The target is carbon monoxide dehydrogenase from Actinomycetota.

Target sequence: MRWPMAAHRVEAQRDILAEVVEVWSVLTDLDRTPKVFRSVERVERVSGQGYDVGVAWIEDRRLFGRTETETLMITLTDPPRRAVHESQSAGTRYRTEYSLHPLSLGTRLRVEFSADAGATSAARRVAWAVFGKLGAKAARMALEDDLEDIAKAVESRADR

Starting minibinder: GLGFARAATIGAIKLWLEEVADSDDEELKELLREYLEKFQNVDNEEEFDRFLQEFVERYFAMQ

Predicted structure:
């Protein structure tokens, strides 16, 4: 099994039949994420209100049969086109970037998830060689579910 | 917590078990099931890394 060069980075996208500002509104409504995202069980704000750089929250997600807890922070926002969330756990920094691109009909929502472990042990490098392709596939499946959930929430609000 | 690293590892093993479900490689399936349980129950980084190393060593010993 060969590891792709982007094993620490995965991406997905979805075209949504709604305006950029409508998609942005759903994406950035942090308090509603447990109702929008199937995997999010709970959100608790720990810093800030609304959706601005420095806002932080605790998020419980059920992924592959187990609930994981992360603290996320907004590190960049360029409304209504781009937002970045970051977290750190177990020595790894995680980055999730959303970008919204207007189409002639609708919006293309793209998500990119990446992990930066810094110095990587020999054990993790070998394990990455064994697991990384399937791990990246598993992560991409989770991202695709998130995009689908956003699309359904946006389309439900629009009541087409 | 171990967060996304654990989630990705568990996800990878579940997909691998799906890929080999119809094979007769029972030794591999047993190894994958054993480590799936270990990764589902690990809650610290040192133990997580130890399980990764053990899995890799046992897997390559089978090859």

All structures and changes in binding described here are computed predictions, not measurements.

## Step 1: A7I/W16Y/L52Y

Binder A7 rests against target L63 and E68, while binder W16 and L52 share target F131. The variant is predicted to bind far worse, so the starting design remains the incumbent. It cannot be placed reliably on the target, leaving no contacts to explain the loss.

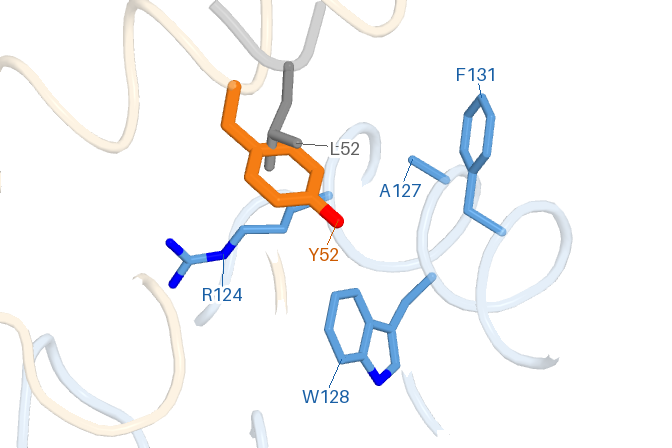
L52Y near target A127 and F131, with the old side chain gray, the new one orange and target residues blue. The close-ups each come from a single predicted structure, whose polar contacts are dashed; a bond that most other predictions lack is treated as absent in the text.

## Step 2: R6E

Binder R6 forms a salt bridge with target E68, close to the like-charged target R66. Predicted affinity is lower, and the mutation is dropped. E6 pairs with target R124, which loses its bridge to binder E45. Giving up existing charge pairs probably outweighs any relief from repulsion.

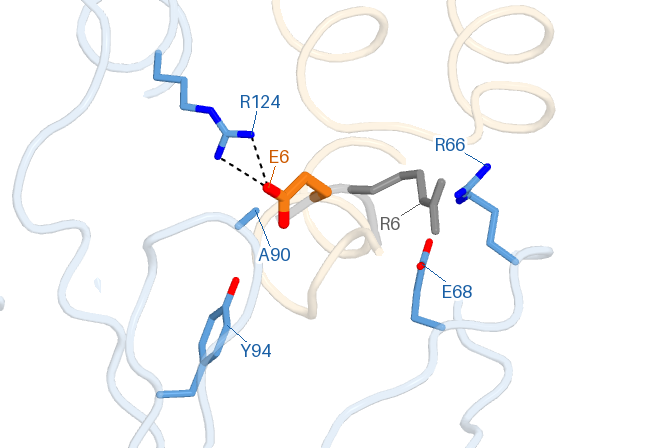
R6E with target R66, E68 and R124.

## Step 3: A8F

Binder A8 only grazes target G135. The variant ranks better and becomes the incumbent. F8 reaches target F64, F113, A138 and A139, suggesting that the ring fills hydrophobic space that alanine leaves empty.

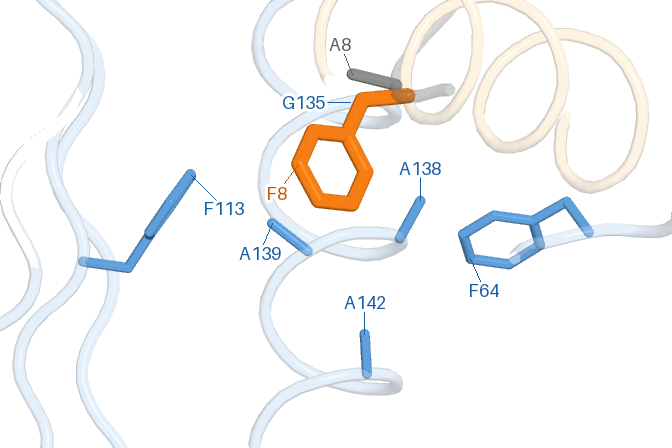
A8F among target F64, F113, A138 and A139.

## Step 4: A12W/E19V/D49Y

Binder A12 lies against target F131 and L134, binder E19 also meets L134, and binder D49 pairs with target R124. The combination is expected to reduce affinity sharply and is discarded. No dependable binding mode emerges. Crowding by tryptophan and removal of a salt bridge are both possible causes.

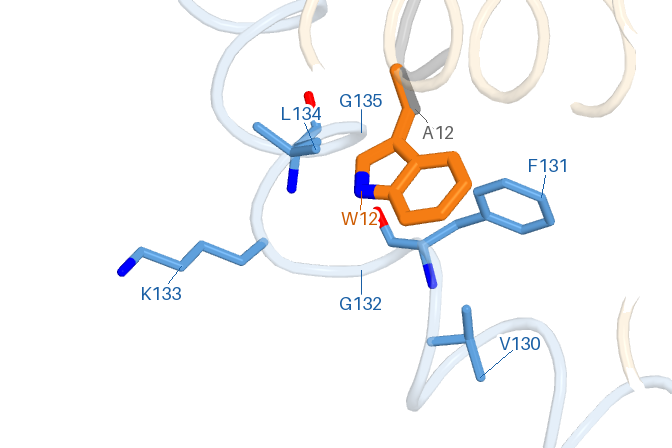
A12W laid onto the earlier design's pose, near target F131 and L134.

## Step 5: A5Y/G11A/E19Q

The backbone of binder A5 hydrogen-bonds to target Y94, binder G11 skims target F64 and A138, and binder E19 touches target L134. This variant ranks far worse, and the incumbent stays. Y5 adds hydrogen bonds to target W128 and the R124 backbone, but binder L15 and L52 lose target M141 and F131, respectively. The added bulk may unseat existing hydrophobic packing.

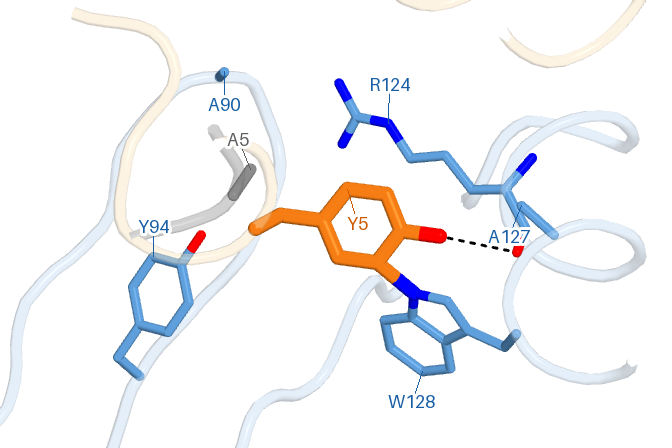
A5Y with target Y94, R124 and W128.

## Step 6: G1E

Binder G1 makes only glancing contact with target S89 and A90. Predicted affinity is about the same, so the incumbent holds. E1 meets target T69 and forms a backbone hydrogen bond with target A90, contacts that may be worth little at a flexible terminus.

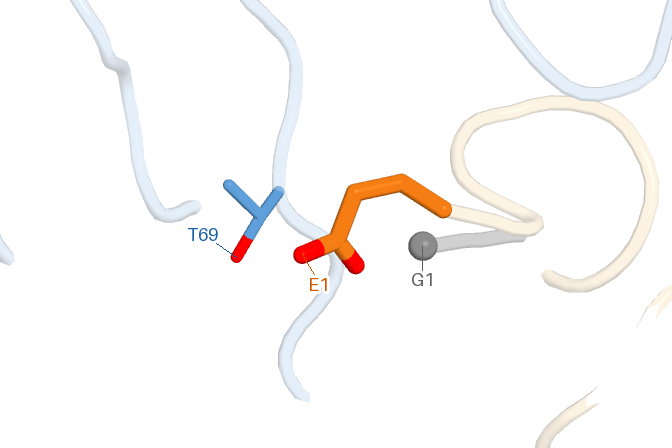
G1E beside target T69.

## Step 7: R6H/A7E/F8I/E19P

Binder R6 and A7 both contact target E68, binder F8 reaches target F64 and F113, and binder E19 meets target L134. The variant is predicted to bind much worse and is set aside. H6 replaces the salt bridge with a hydrogen bond, E7 bonds to the target backbone, I8 misses both aromatic rings, and P19 has no lasting contact. Proline may also disrupt the first helix, though no single cause is isolated.

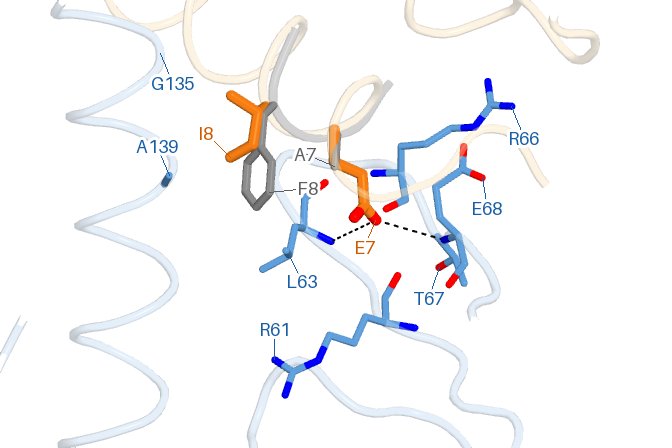
F8I and A7E with target L63, E68, G135 and A139.

## Step 8: V56Y

Binder V56, on the third helix, touches target V126 and A127. The variant ranks level with the incumbent and is not kept. Y56 contacts target V126 and V130, apparently exchanging one small hydrophobic contact for another.

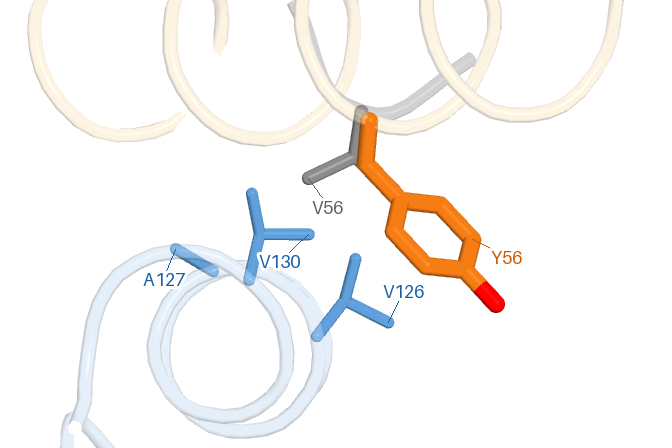
V56Y with target V126, A127 and V130.

## Step 9: G1E/F4Y/T9I

Binder G1 brushes target S89 and A90, binder F4 sits among target L63, E70, Y94 and F113, and binder T9 has no stable partner. Together the mutations are expected to enhance affinity, and all are carried forward.

E1 touches target T69, Y4 keeps the contacts of F4, and I9 gains target W128 and F131. Binder F8 shifts from target F64, F113 and A138 toward target H8, W128 and G132. Since G1E alone is neutral, the new hydrophobic contact at I9 is a plausible contributor, but it cannot be separated from F4Y.

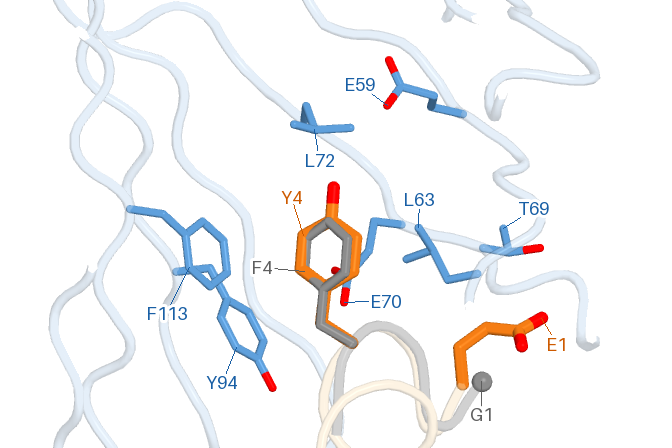
F4Y and G1E with target L63, T69, E70, Y94 and F113.

## Step 10: L52I

Binder L52 leans on target A127 and F131. Predicted binding hardly changes, and the incumbent keeps leucine. I52 trades target F131 for A123 while binder F48 gains target R124, so gains and losses may cancel.

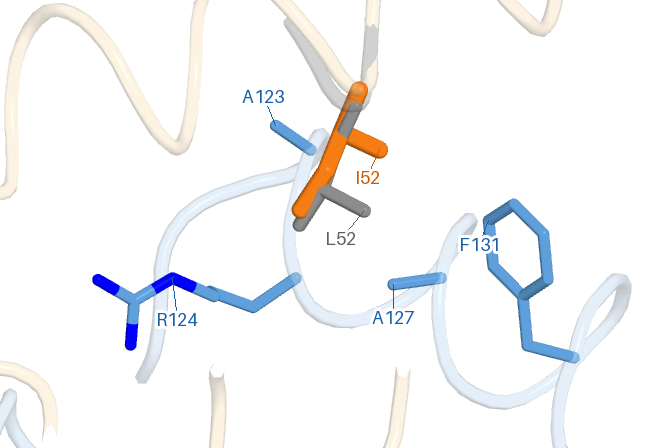
L52I with target A123, A127 and F131.

## Step 11: L2R/Y4F/F60M

Binder L2 lightly touches target S89 and A90, binder Y4 occupies the site around target Y94, and binder F60 meets target V130. Predicted affinity is far lower, and the variant is dropped. F4 retains the same partners, R2 makes little contact, and M60 only skims target V130. Binder F8 also leaves target W128 and G132. Looser packing along that target helix may contribute.

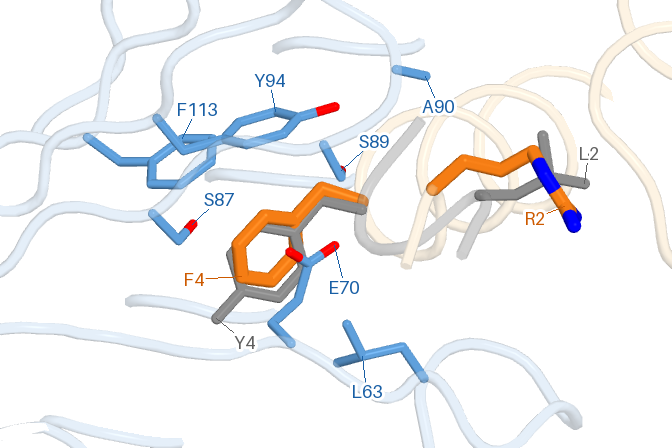
Y4F and L2R with target L63, A90, Y94 and F113.

## Step 12: E1S

Binder E1 lies against target T69. The variant is predicted to bind about as well as the incumbent, which stays. S1 hydrogen-bonds to the backbone of that threonine. As in step 6, side-chain identity seems to matter little here.

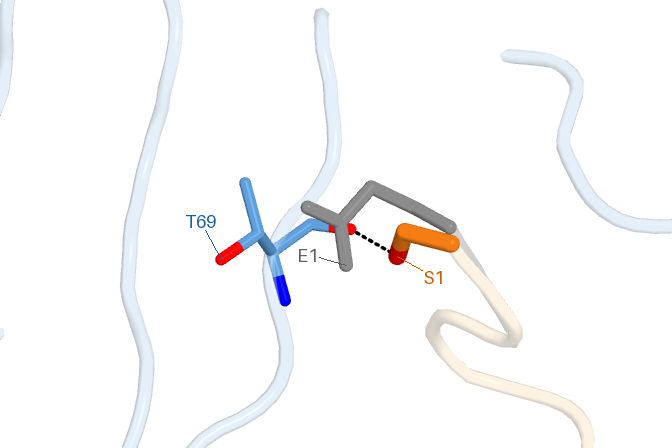
E1S beside target T69.

## Step 13: I13F/W16L/D49Q/V56M

Binder I13, W16 and V56 line the target helix between V126 and L134, and binder D49 bridges to target R124. The set ranks far worse and is not adopted. F13 loses target F131, L16 loses target V130, M56 loses target V126, and Q49 cannot form the salt bridge. The cost probably reflects a poorer fit along this helix.

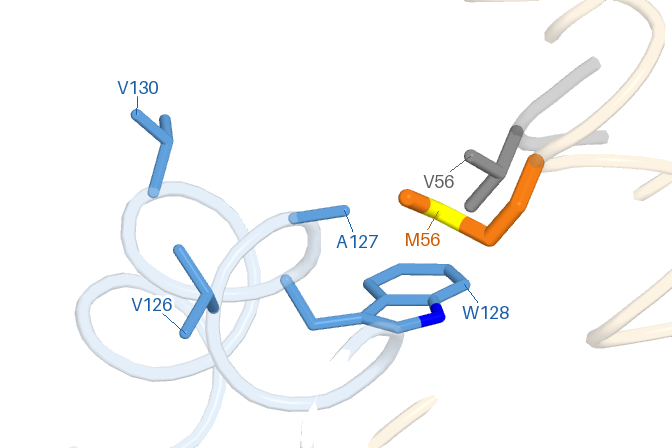
V56M with target V126, A127 and V130.

## Step 14: R6K/F8E/E45D/Q53I

Binder R6 and E45 pair with target E68 and R124, respectively. Binder F8 nestles by target W128 and G132, and binder Q53 touches target A123. A large drop in affinity is predicted, so the incumbent stands. The modelled complex is too uncertain to interpret, although burying a charge in place of F8 would likely be costly.

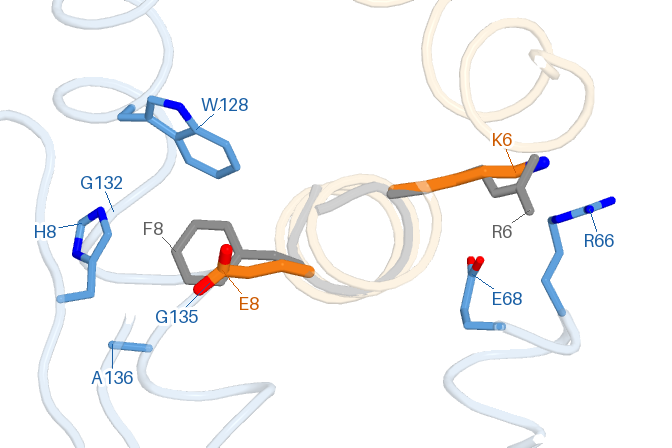
F8E and R6K laid onto the earlier design's pose, with target R66, E68, W128 and G132.

## Step 15: G3R

Binder G3, just before the first helix, sits at the fringe of target E68, T69, E70 and S89. The mutation is expected to reduce affinity greatly and is discarded. R3 gains a salt bridge to target E70, but binder Y4 loses its backbone hydrogen bond to that residue, and binder R6 and A7 lose packing against target E68. Glycine's small size or backbone freedom probably lets this segment sit close.

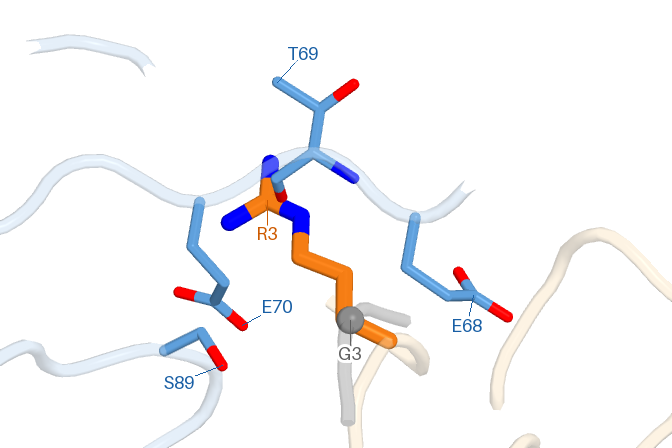
G3R with target E68, T69 and E70.

## Step 16: D25N/L52I/Q53M/V56A

Binder D25 lies in a loop with no persistent target contact, while binder L52, Q53 and V56 together cover target A123, V126, A127 and F131. Predicted affinity is higher, and the variant becomes the incumbent.

I52 and M53 both reach target V126, A56 barely meets it, and N25 remains unengaged. Binder F48, D49 and F55 add packing against target R124, A123 and V130, respectively. L52I alone is neutral, so the longer methionine and smaller alanine may help the third helix reseat, though no mutation can be credited individually.

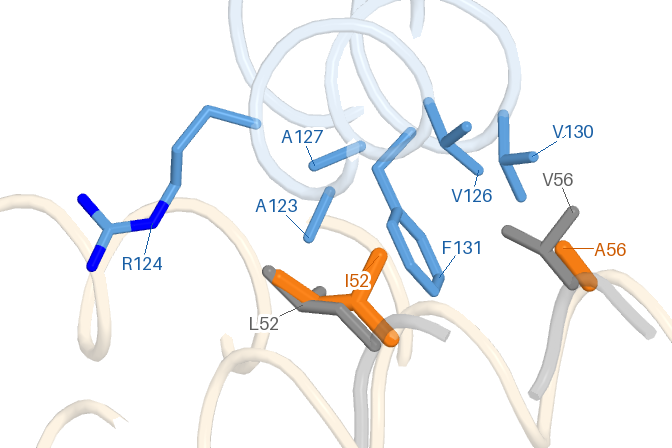
L52I and V56A with target A123, V126, A127 and V130.

## The resulting design

The best design carries G1E/F4Y/A8F/T9I/D25N/L52I/Q53M/V56A. It is predicted to bind far better than the start, with a confidently modelled interface.

Final sequence: ELGYARAFIIGAIKLWLEEVADSDNEELKELLREYLEKFQNVDNEEEFDRFIMEFAERYFAMQ

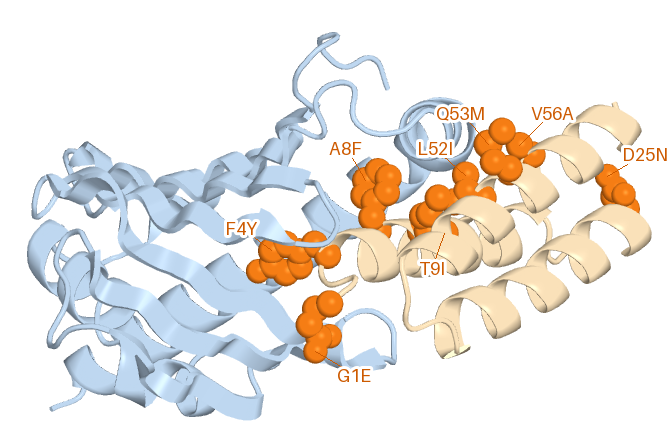
The whole final complex, with the target pale blue, the binder pale orange and side chains that differ from the start as orange spheres.

## What the target wants

The predictions favor hydrophobic coverage of the target's helical stretch from A123 to M141, centered on F131. A large nonpolar ring at binder position 8 has the clearest support, since A8F helps on its own. Binder I9, A12, I13, L15 and W16 continue this surface on the first helix, and I52, M53, F55 and F60 on the third, though their individual roles rest mostly on contacts and combined mutations.

Around this core, the favored designs keep an aromatic residue at binder position 4 near target Y94, binder R6 paired with target E68, and acidic binder E45 and D49 facing target R124. Binder position 3 is best left as glycine, whereas position 1 is tolerant.

The predictions argue against reversing the charge at binder position 6 or placing arginine at 3. Less directly, they disfavor bulk at 5 and 12, charge at 8, proline at 19, and replacing W16 or F60. New hydrogen bonds or salt bridges do not appear to repay the loss of established packing.